# Design review: a nanobody against small ribosomal subunit protein uS19

Target, uS19: MARSLKKGPFVDGHLMTKIEKLNETDKKQVVKTWSRRSTIFPQFIGHTIAVYDGRKHVPVFISEDMVGHKLGEFAPTRTYKGHASDDKKTRR

Starting nanobody, numbered sequentially along the chain: QLQLVETGGGLVKPGGSLRLSCVVSGFTFGKSEMAWVRQAPGKELEWVSTIFISVSVPYYEDSVRGRFTISTDNAKNTLYLQMSSLKPEDTAVYYCARWRFVRSLGSYVYDPWGQGTQVTVSS

Predicted complex (target, then binder):
């Protein structure tokens, strides 16, 4: 019996659908996504996915060793590190 | 051609160990995403672990991380779940299943399933 469960590695259904369509046609297009929390699946290998980083979509080429990680790990946000003092001259 | 045959369930005391096996027939085993799911008495189905076989990458539900290990023997088309430090709450029927994306649903589903193997953790 086929069933969907609430837990497991997450992937955005729209992202996976696009990837599968490209794999069916053996085409490589840059795929734009906002889904930073999607897990990288083996179907993604060889594709370039443009992942939103809070300002723009960063192209990320997917290789085999990236499977199991989240897309957002490869498009870091520009969040300030949270240093306790910010009196250094590097900030304007 | 895909067949799933589960073995290895049984009665075990708390703190004990079991290894579940799932023999898969089909030449696509190495490209599959396979999972273990379980159903405790009176509960909904619960995902336990997934493995991306092509790259040997495992993924675990938080409550079993560190106690259970999913693995494969690709030469034998066999999926394993090594369970250690078993607790009474691990009591369930354990199923192996192919975890497959269904584009019309926009989600993964478990299809096909094994018949399940009973694991009972009881003093």
């Amino acid at each position: 019996m086929a069933r969907s469960l609430k837990k497991g590695p997450f992937v955005d259904g729209h992202l996976m659908t696009k990837i599968e369509k490209l794999n069916e046609t053996d085409k490589k297009q840059v795929v734009k996504t906002w889904s930073r929390r999607s897990t990288i699946f083996p179907q993604f290998i060889g594709h370039t996915i443009a992942v939103y980083d809070g300002r723009k979509h960063v192209p990320v080429f997917i290789s085999e060793d990236m499977v199991g990680h989240k897309l957002g790990e490869f498009a870091p946000t520009r969040t300030y590190k949270g240093h306790a003092s910010d009196d250094k001259k590097t900030r304007r | 051609q895909l067949q799933l045959v589960e073995t290895g369930g049984g009665l075990v005391k708390p703190g004990g160990s079991l290894r579940l096996s799932c023999v898969v027939s089909g030449f696509t085993f190495g490209k599959s995403e396979m999972a273990w799911v379980r159903q405790a008495p009176g509960k909904e189905l619960e995902w336990v672990s997934t493995i991306f076989i092509s790259v040997s990458v495992p993924y675990y539900e938080d409550s079993v991380r560190g106690r259970f290990t999913i693995s494969t023997d690709n030469a034998k088309n066999t999926l394993y779940l090594q369970m250690s430090s078993l607790k009474p709450e691990d009591t369930a029927v354990y199923y192996c299943a192919r975890w497959r994306f269904v584009r019309s649903l926009g989600s993964y589903v478990y299809d096909p399933w094994g018949q399940g193997t009973q694991v009972t953790v009881s003093s």

No experiment stands behind these structures or binding outcomes; all are computed predictions.

## 1. F52M and Y110W

Binder Phe52, in CDR2, lay against target Pro9, Phe41, Pro42 and Val67. Binder Tyr110, in CDR3, touched target Leu5 and paired backbones with Arg3. With these replacements, predicted binding got worse, and the starting design remained the parent sequence. No reliable pose emerged, though flexible methionine may have filled the nonpolar patch less well than a ring.

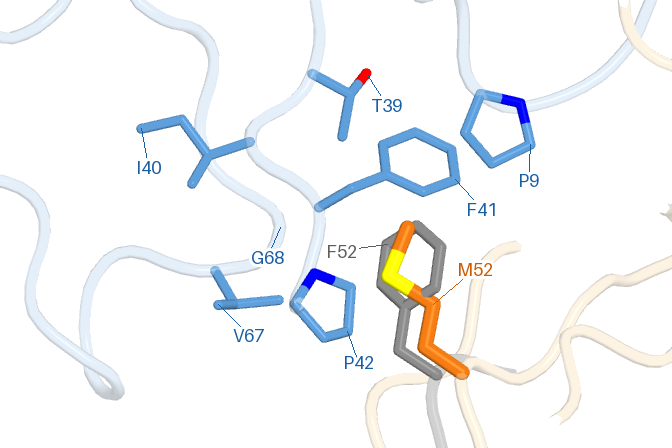
F52M near target Pro9, Phe41, Pro42 and Val67, with the old side chain gray, the new one orange and target residues blue. These views use one predicted model apiece and draw its polar contacts as dashes; a bond that most other predictions lack is treated as absent in the text.

## 2. L105R and S107E

Neither CDR3 residue had a steady target contact. On evaluation, this binder was predicted to bind more strongly than the parent sequence, and both replacements were carried forward. Arg105 only grazed target Ala2, and Glu107 target Ser4, too little to explain the gain. Charged side chains may have suited these apparently exposed positions.

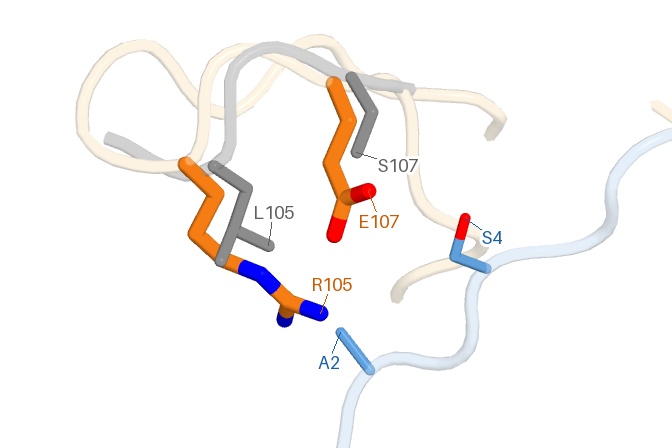
S107E and L105R beside target Ala2 and Ser4.

## 3. E107T and D111L

In CDR3, Glu107 brushed target Ser4 and Asp111 rested on target Ala2. Judged against the parent sequence, the pair conferred greatly diminished predicted binding. The variant could not be placed reliably. Losing two acidic groups near the target's basic N-terminal segment may have been costly.

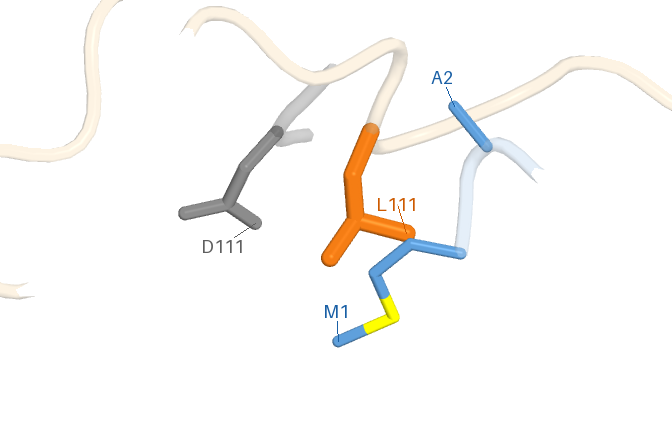
D111L beside target Met1 and Ala2.

## 4. F101Y and Y108W

In CDR3, Phe101 lay along the target helix at Gly13, Met16, Thr17 and Glu20. Binder Tyr108 touched target Val11, Met16 and Phe41 and hydrogen-bonded to Gln43. The binder bearing both replacements fell far short of the parent sequence in predicted binding. Its pose was uncertain, but the larger side chains may have crowded the helix.

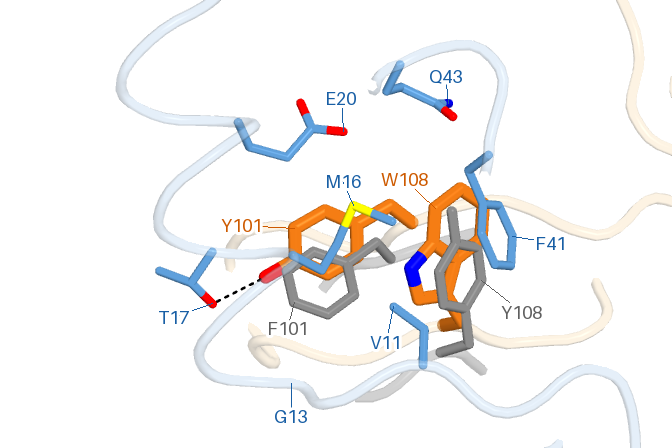
Y108W and F101Y among target Val11, Met16, Thr17 and Phe41.

## 5. F52Y, Y59P, R105K and Y108F

Tyr59, in CDR2, touched target Pro9 and hydrogen-bonded to the Gly68 backbone. Binder Phe52 and Tyr108 shared target Phe41, while Arg105 skimmed target Ala2. With this set, modelled binding got much worse, and no dependable pose was found. Proline could not supply tyrosine's hydrogen bond and may have distorted the strand, although its effect was not isolated.

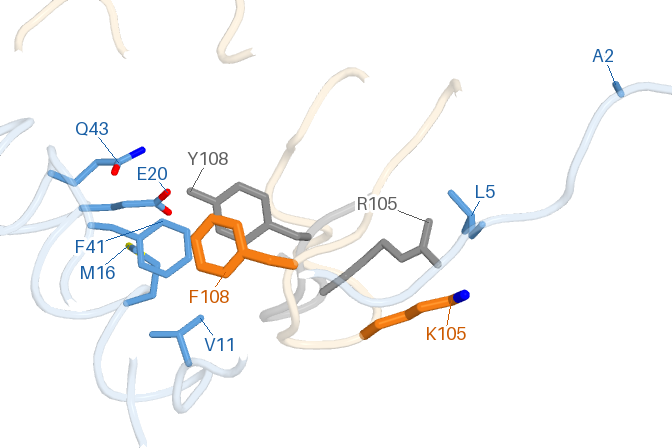
Y108F and R105K with target Ala2, Val11, Phe41 and Gln43.

## 6. G30S and Y108L

Gly30, in CDR1, had no steady contact, whereas binder Tyr108 spanned target Val11, Met16, Phe41 and Gln43. Evaluation predicted weaker binding than for the parent sequence. Binder Ser30 gained no partner, and Leu108 kept only target Val11 and Phe41. Binder Asp111 also left target Ala2. The reduced contact, or the loss of glycine's backbone freedom, could have been responsible.

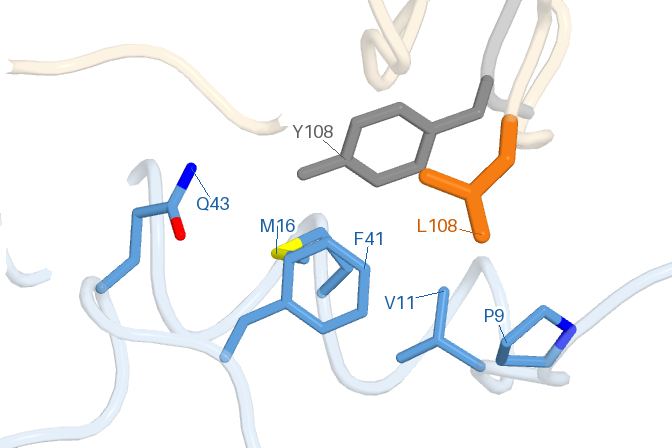
Y108L with target Val11, Met16, Phe41 and Gln43.

## 7. E33V and F101W

Glu33, in CDR1, just reached target Pro42 and Gln43, and binder Phe101 sat on the helix around target Met16. Relative to the parent sequence, these replacements diminished predicted binding. Binder Val33 made no steady contact, while Trp101 stayed on the helix and hydrogen-bonded to target Thr17. However, binder Arg103 lost its salt bridge to target Glu20, and Tyr108 its bond to target Gln43, suggesting that the bulkier ring disturbed its neighbours.

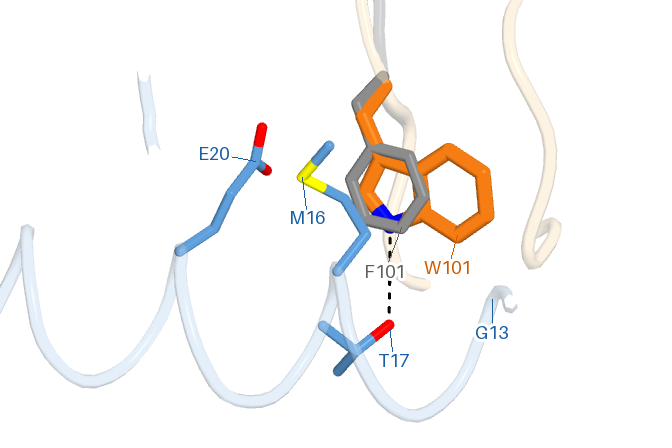
F101W against target Gly13, Met16, Thr17 and Glu20.

## 8. V55T and Y108L

Val55, in CDR2, touched target Glu64 and Val67, and binder Tyr108 covered the patch around target Val11 and Phe41. The binder bearing this pair was predicted to underperform the parent sequence. Thr55 moved to target Pro42, and Leu108 retained only target Val11. Thinner packing at both sites was a plausible cause.

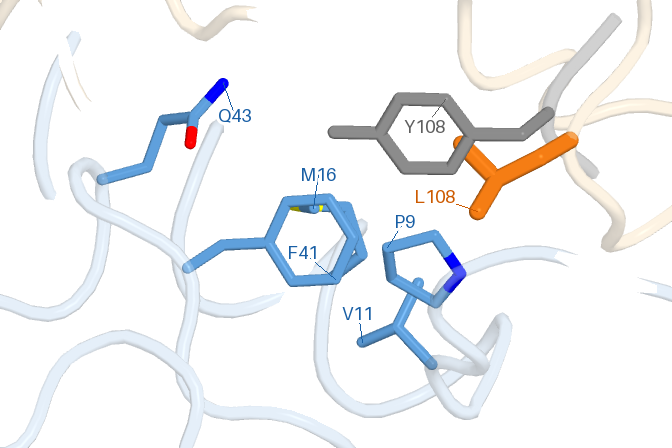
Y108L near target Pro9, Val11, Met16 and Phe41.

## 9. W99R and F101W

In CDR3, Trp99 rested on target Pro9 and Phe41, and Phe101 on the target helix. Here, computed binding got worse. Binder Arg99 touched target Gly8 and hydrogen-bonded to the Pro9 backbone, and binder Val57 gained target Val67. Meanwhile, binder Trp101 missed target Thr17, and framework Leu45 left target Arg3. The links to target Glu20 and Gln43 vanished as in round 7, pointing tentatively to the shared F101W.

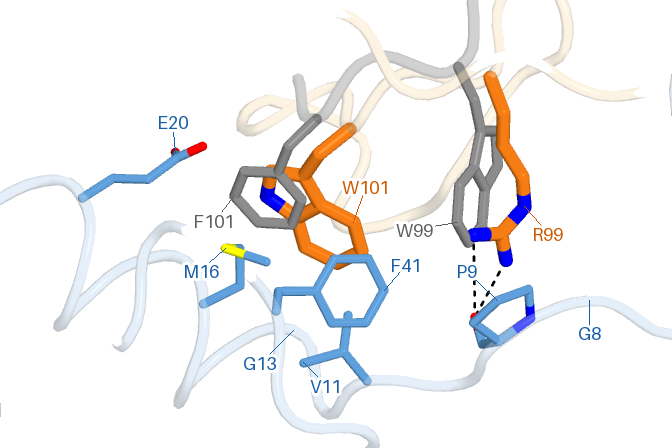
F101W and W99R with target Gly8, Pro9, Met16 and Phe41.

## 10. R100V and F101W

Arg100, in CDR3, had no steady partner, while neighbouring Phe101 lay on the target helix. Once evaluated, this binder was expected to bind more weakly than the parent sequence. Binder Val100 stayed unengaged, Trp101 missed target Thr17, and binder Arg103 lost its packing against target Thr17 and Lys21. Every Trp101 variant had thus cost Arg103 contacts, suggesting that tryptophan was too large here.

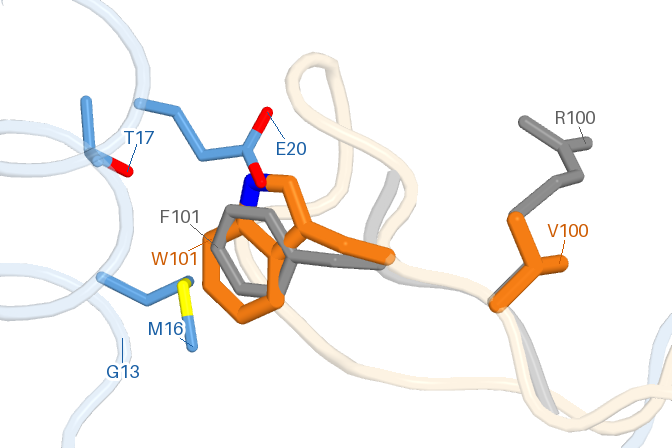
F101W and R100V with target Gly13, Met16, Thr17 and Glu20.

## 11. R103E, R105G, V109Y and Y110D

In CDR3, Arg103 lay across target Thr17 and Lys21 and formed salt bridges with Glu20 and Glu24. Binder Arg105 grazed target Ala2, Val109 touched target Ala2 and Arg3, and Tyr110 held target Arg3 and Leu5. Compared with the parent sequence, the set sharply diminished predicted binding. No trustworthy pose resulted. Glu103 may have repelled the target's glutamates, and Asp110 offered little nonpolar surface to target Leu5.

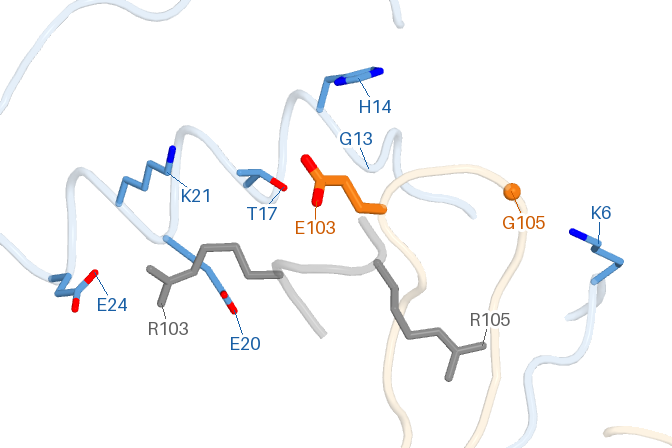
R103E and R105G, overlaid on the parent's pose, near target Thr17, Glu20, Lys21 and Glu24.

## 12. E33L, Y59H, R103W and Y108W

Binder Glu33 brushed target Pro42 and Gln43. Binder Tyr59, Arg103 and Tyr108 made polar links to target Gly68, the helix glutamates and Gln43, respectively. The binder bearing these replacements greatly underperformed the parent sequence in the predictions. Its placement was unresolved, and two added tryptophans may have been more bulk than the site could accommodate.

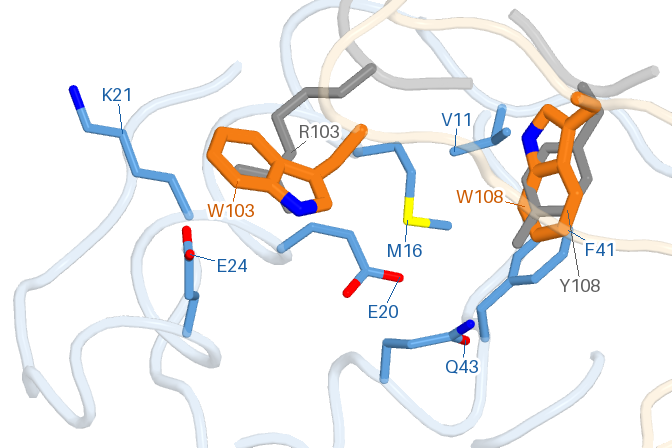
Y108W and R103W with target Val11, Glu20, Glu24 and Phe41.

## 13. S54R, F101L, R103Y and Y110F

Ser54, in CDR2, lightly touched target Pro42. Binder Phe101 and Arg103 held the target helix, and Tyr110 met target Arg3 and Leu5. For this combination, predicted binding got far worse. With no credible pose the cause stayed open, although changing both helix-facing residues together may have loosened CDR3.

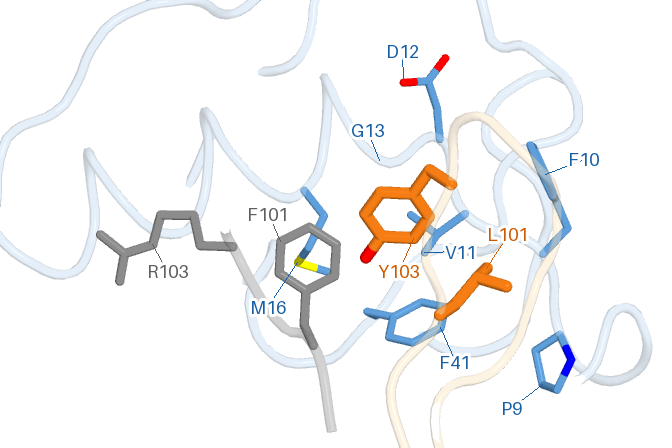
R103Y and F101L, overlaid on the parent's pose, near target Val11, Gly13, Met16 and Phe41.

## 14. E33R and Y110M

Binder Glu33 bordered target Pro42 and Gln43, and binder Tyr110 lay along target Arg3 and Leu5. Evaluation predicted much weaker binding than for the parent sequence. The new contacts could not be established. Methionine could in principle keep the backbone pairing, so the lost ring or the charge reversal at binder position 33 seemed likelier causes.

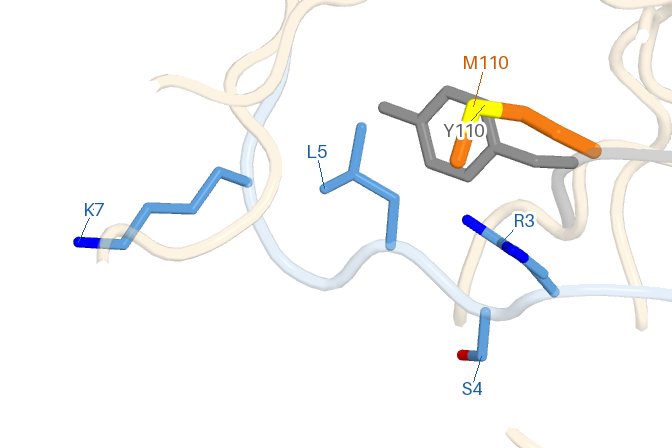
Y110M beside target Arg3, Ser4, Leu5 and Lys7.

## 15. V109T and Y110V

These CDR3 neighbours lined the target's N-terminal segment at Ala2, Arg3 and Leu5. Judged against the parent sequence, replacing them conferred far poorer modelled binding. No pose was convincing. A more polar residue followed by a much smaller one may have left that segment too little surface to settle on.

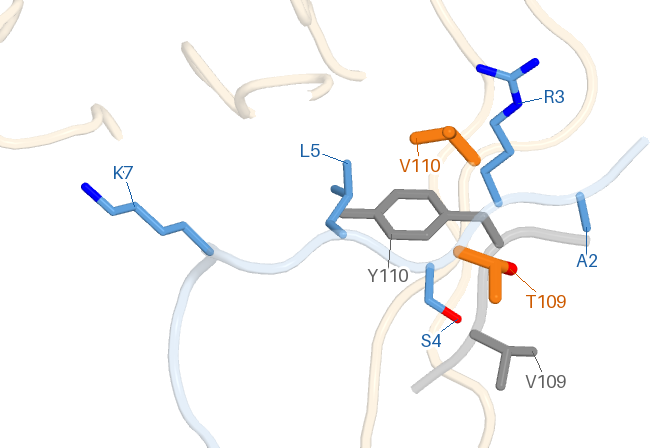
Y110V and V109T along target Ala2, Arg3 and Leu5.

## 16. W99R and Y108L

Binder Trp99 touched target Pro9 and Phe41, and binder Tyr108 reached target Val11, Met16, Phe41 and Gln43. The binder bearing both replacements was predicted to outperform the parent sequence and took its place. Arg99 lay against target Gly8 and Pro9 and hydrogen-bonded to the Lys7 and Pro9 backbones. Binder Leu108 kept target Val11 and Phe41, and Tyr110 gained a bond to the target's Lys7 backbone.

Both replacements had lost ground with other partners. Arginine is well suited to donating hydrogen bonds to exposed loop carbonyls, and the smaller leucine may have given it room, but neither was tested alone.

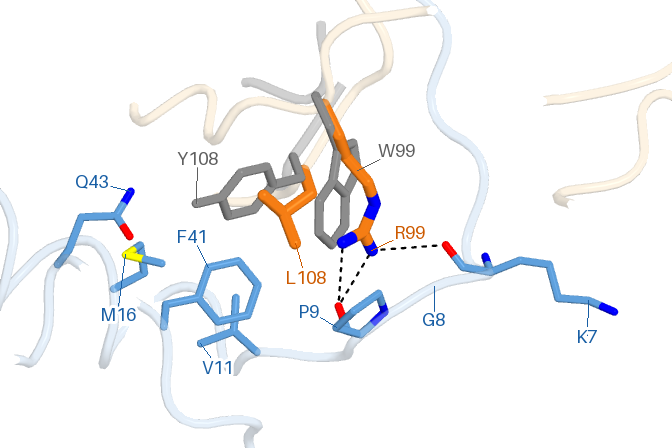
Y108L and W99R with target Lys7, Pro9, Val11 and Phe41.

## 17. E33D, R99Y, E107S and L108Y

Binder Glu33 now grazed target Pro9 and Phe41, Arg99 bonded to the target's loop backbone, Glu107 hydrogen-bonded to target Ser4, and Leu108 touched target Val11 and Phe41. With these replacements, expected binding got much worse. The pose was indeterminate. Restoring rings at binder positions 99 and 108 probably undid the arrangement from round 16.

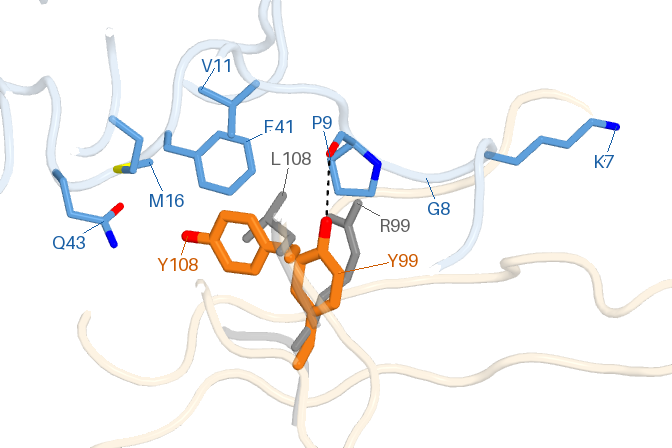
L108Y and R99Y near target Lys7, Pro9, Val11 and Phe41.

## 18. S56G and R105L

Ser56, in CDR2, had no steady contact, and binder Arg105 only skimmed target Ser4. On evaluation, this binder was predicted to bind about as strongly as the parent sequence, which was retained. Neither new residue engaged the target. The tolerated return to leucine hinted that S107E had mattered more in round 2, though the background had since changed.

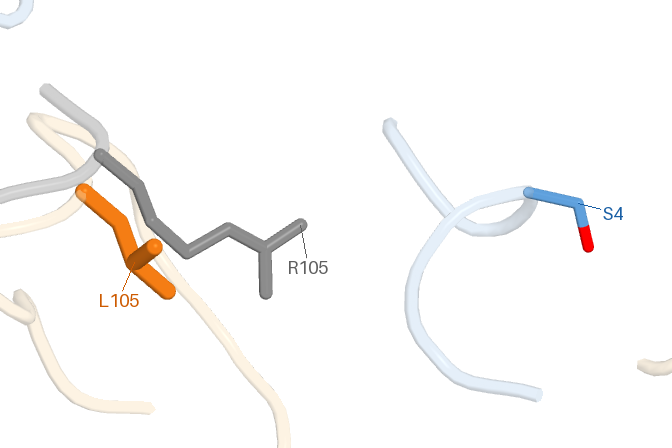
R105L beside target Ser4.

## 19. E33V, I53V, V55T and R103L

Binder Glu33 brushed target Pro9 and Phe41. In CDR2, Ile53 had no steady partner and Val55 touched target Glu64 and Val67. Binder Arg103 lay on target Thr17 and Lys21, with a salt bridge to Glu24. Against the parent sequence, this set conferred greatly improved predicted binding and was carried forward.

Binder Val33 settled on target Phe41 and Pro42, while binder Val53 stayed unengaged. Thr55 touched target Asp65 and Val67 and hydrogen-bonded to the latter's backbone. Binder Leu103 covered target Thr17, Glu20 and Lys21. Binder Phe52 traded target Pro42 for Gly68, and Val57 gained target Gly68 and His69. Binder Tyr59 and Arg99 stopped packing against target Gly68 and Gly8, respectively.

Removing a charge beside target Phe41 and seating CDR2 more closely probably helped. No single replacement could be credited, since E33V and V55T had each appeared in losing pairs.

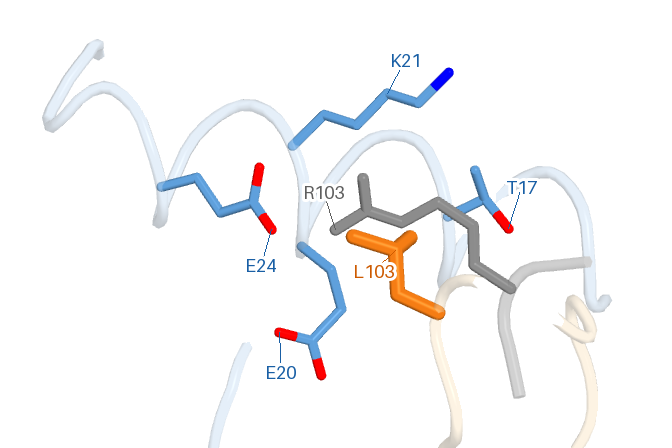
R103L against target Thr17, Glu20, Lys21 and Glu24.

## The resulting design

The round 19 binder was the best overall, with far better predicted binding than the start. It carried E33V, I53V, V55T, W99R, R103L, L105R, S107E and Y108L.

Final sequence: QLQLVETGGGLVKPGGSLRLSCVVSGFTFGKSVMAWVRQAPGKELEWVSTIFVSTSVPYYEDSVRGRFTISTDNAKNTLYLQMSSLKPEDTAVYYCARRRFVLSRGELVYDPWGQGTQVTVSS

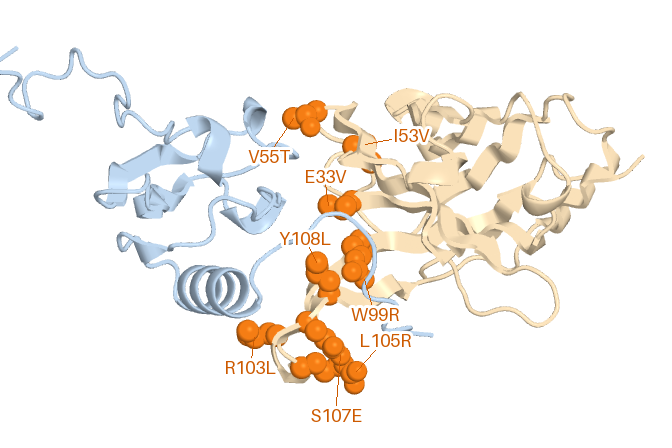
The whole final complex, with the target pale blue, the binder pale orange and side chains that differ from the start as orange spheres.

## What the predictions favored

The predictions favored nonpolar cover over target Pro9, Val11, Phe41 and Pro42, supplied by the binder's aromatic Trp47, Phe52 and Tyr59 and its smaller Val33 and Leu108. The target helix suited binder Phe101 and Leu103, and a salt bridge there proved dispensable.

Along the target's loops, the favored side chains donated hydrogen bonds to backbone. In the final model, binder Thr55, Tyr59 and Arg99 bonded to target Val67, Gly68 and Leu5, respectively, the arginine having changed partners. Binder Val37 and Tyr110 also packed against target Leu5.

The predictions disfavored every variant that replaced binder Phe52, Tyr59, Phe101 or Tyr110, put tryptophan at 108, or removed the acid at 107 or 111. Those changes always came with others, so they marked risks without proving individual causes. Context mattered for the gains too: binder Arg99 and Leu108 were favored only when introduced together.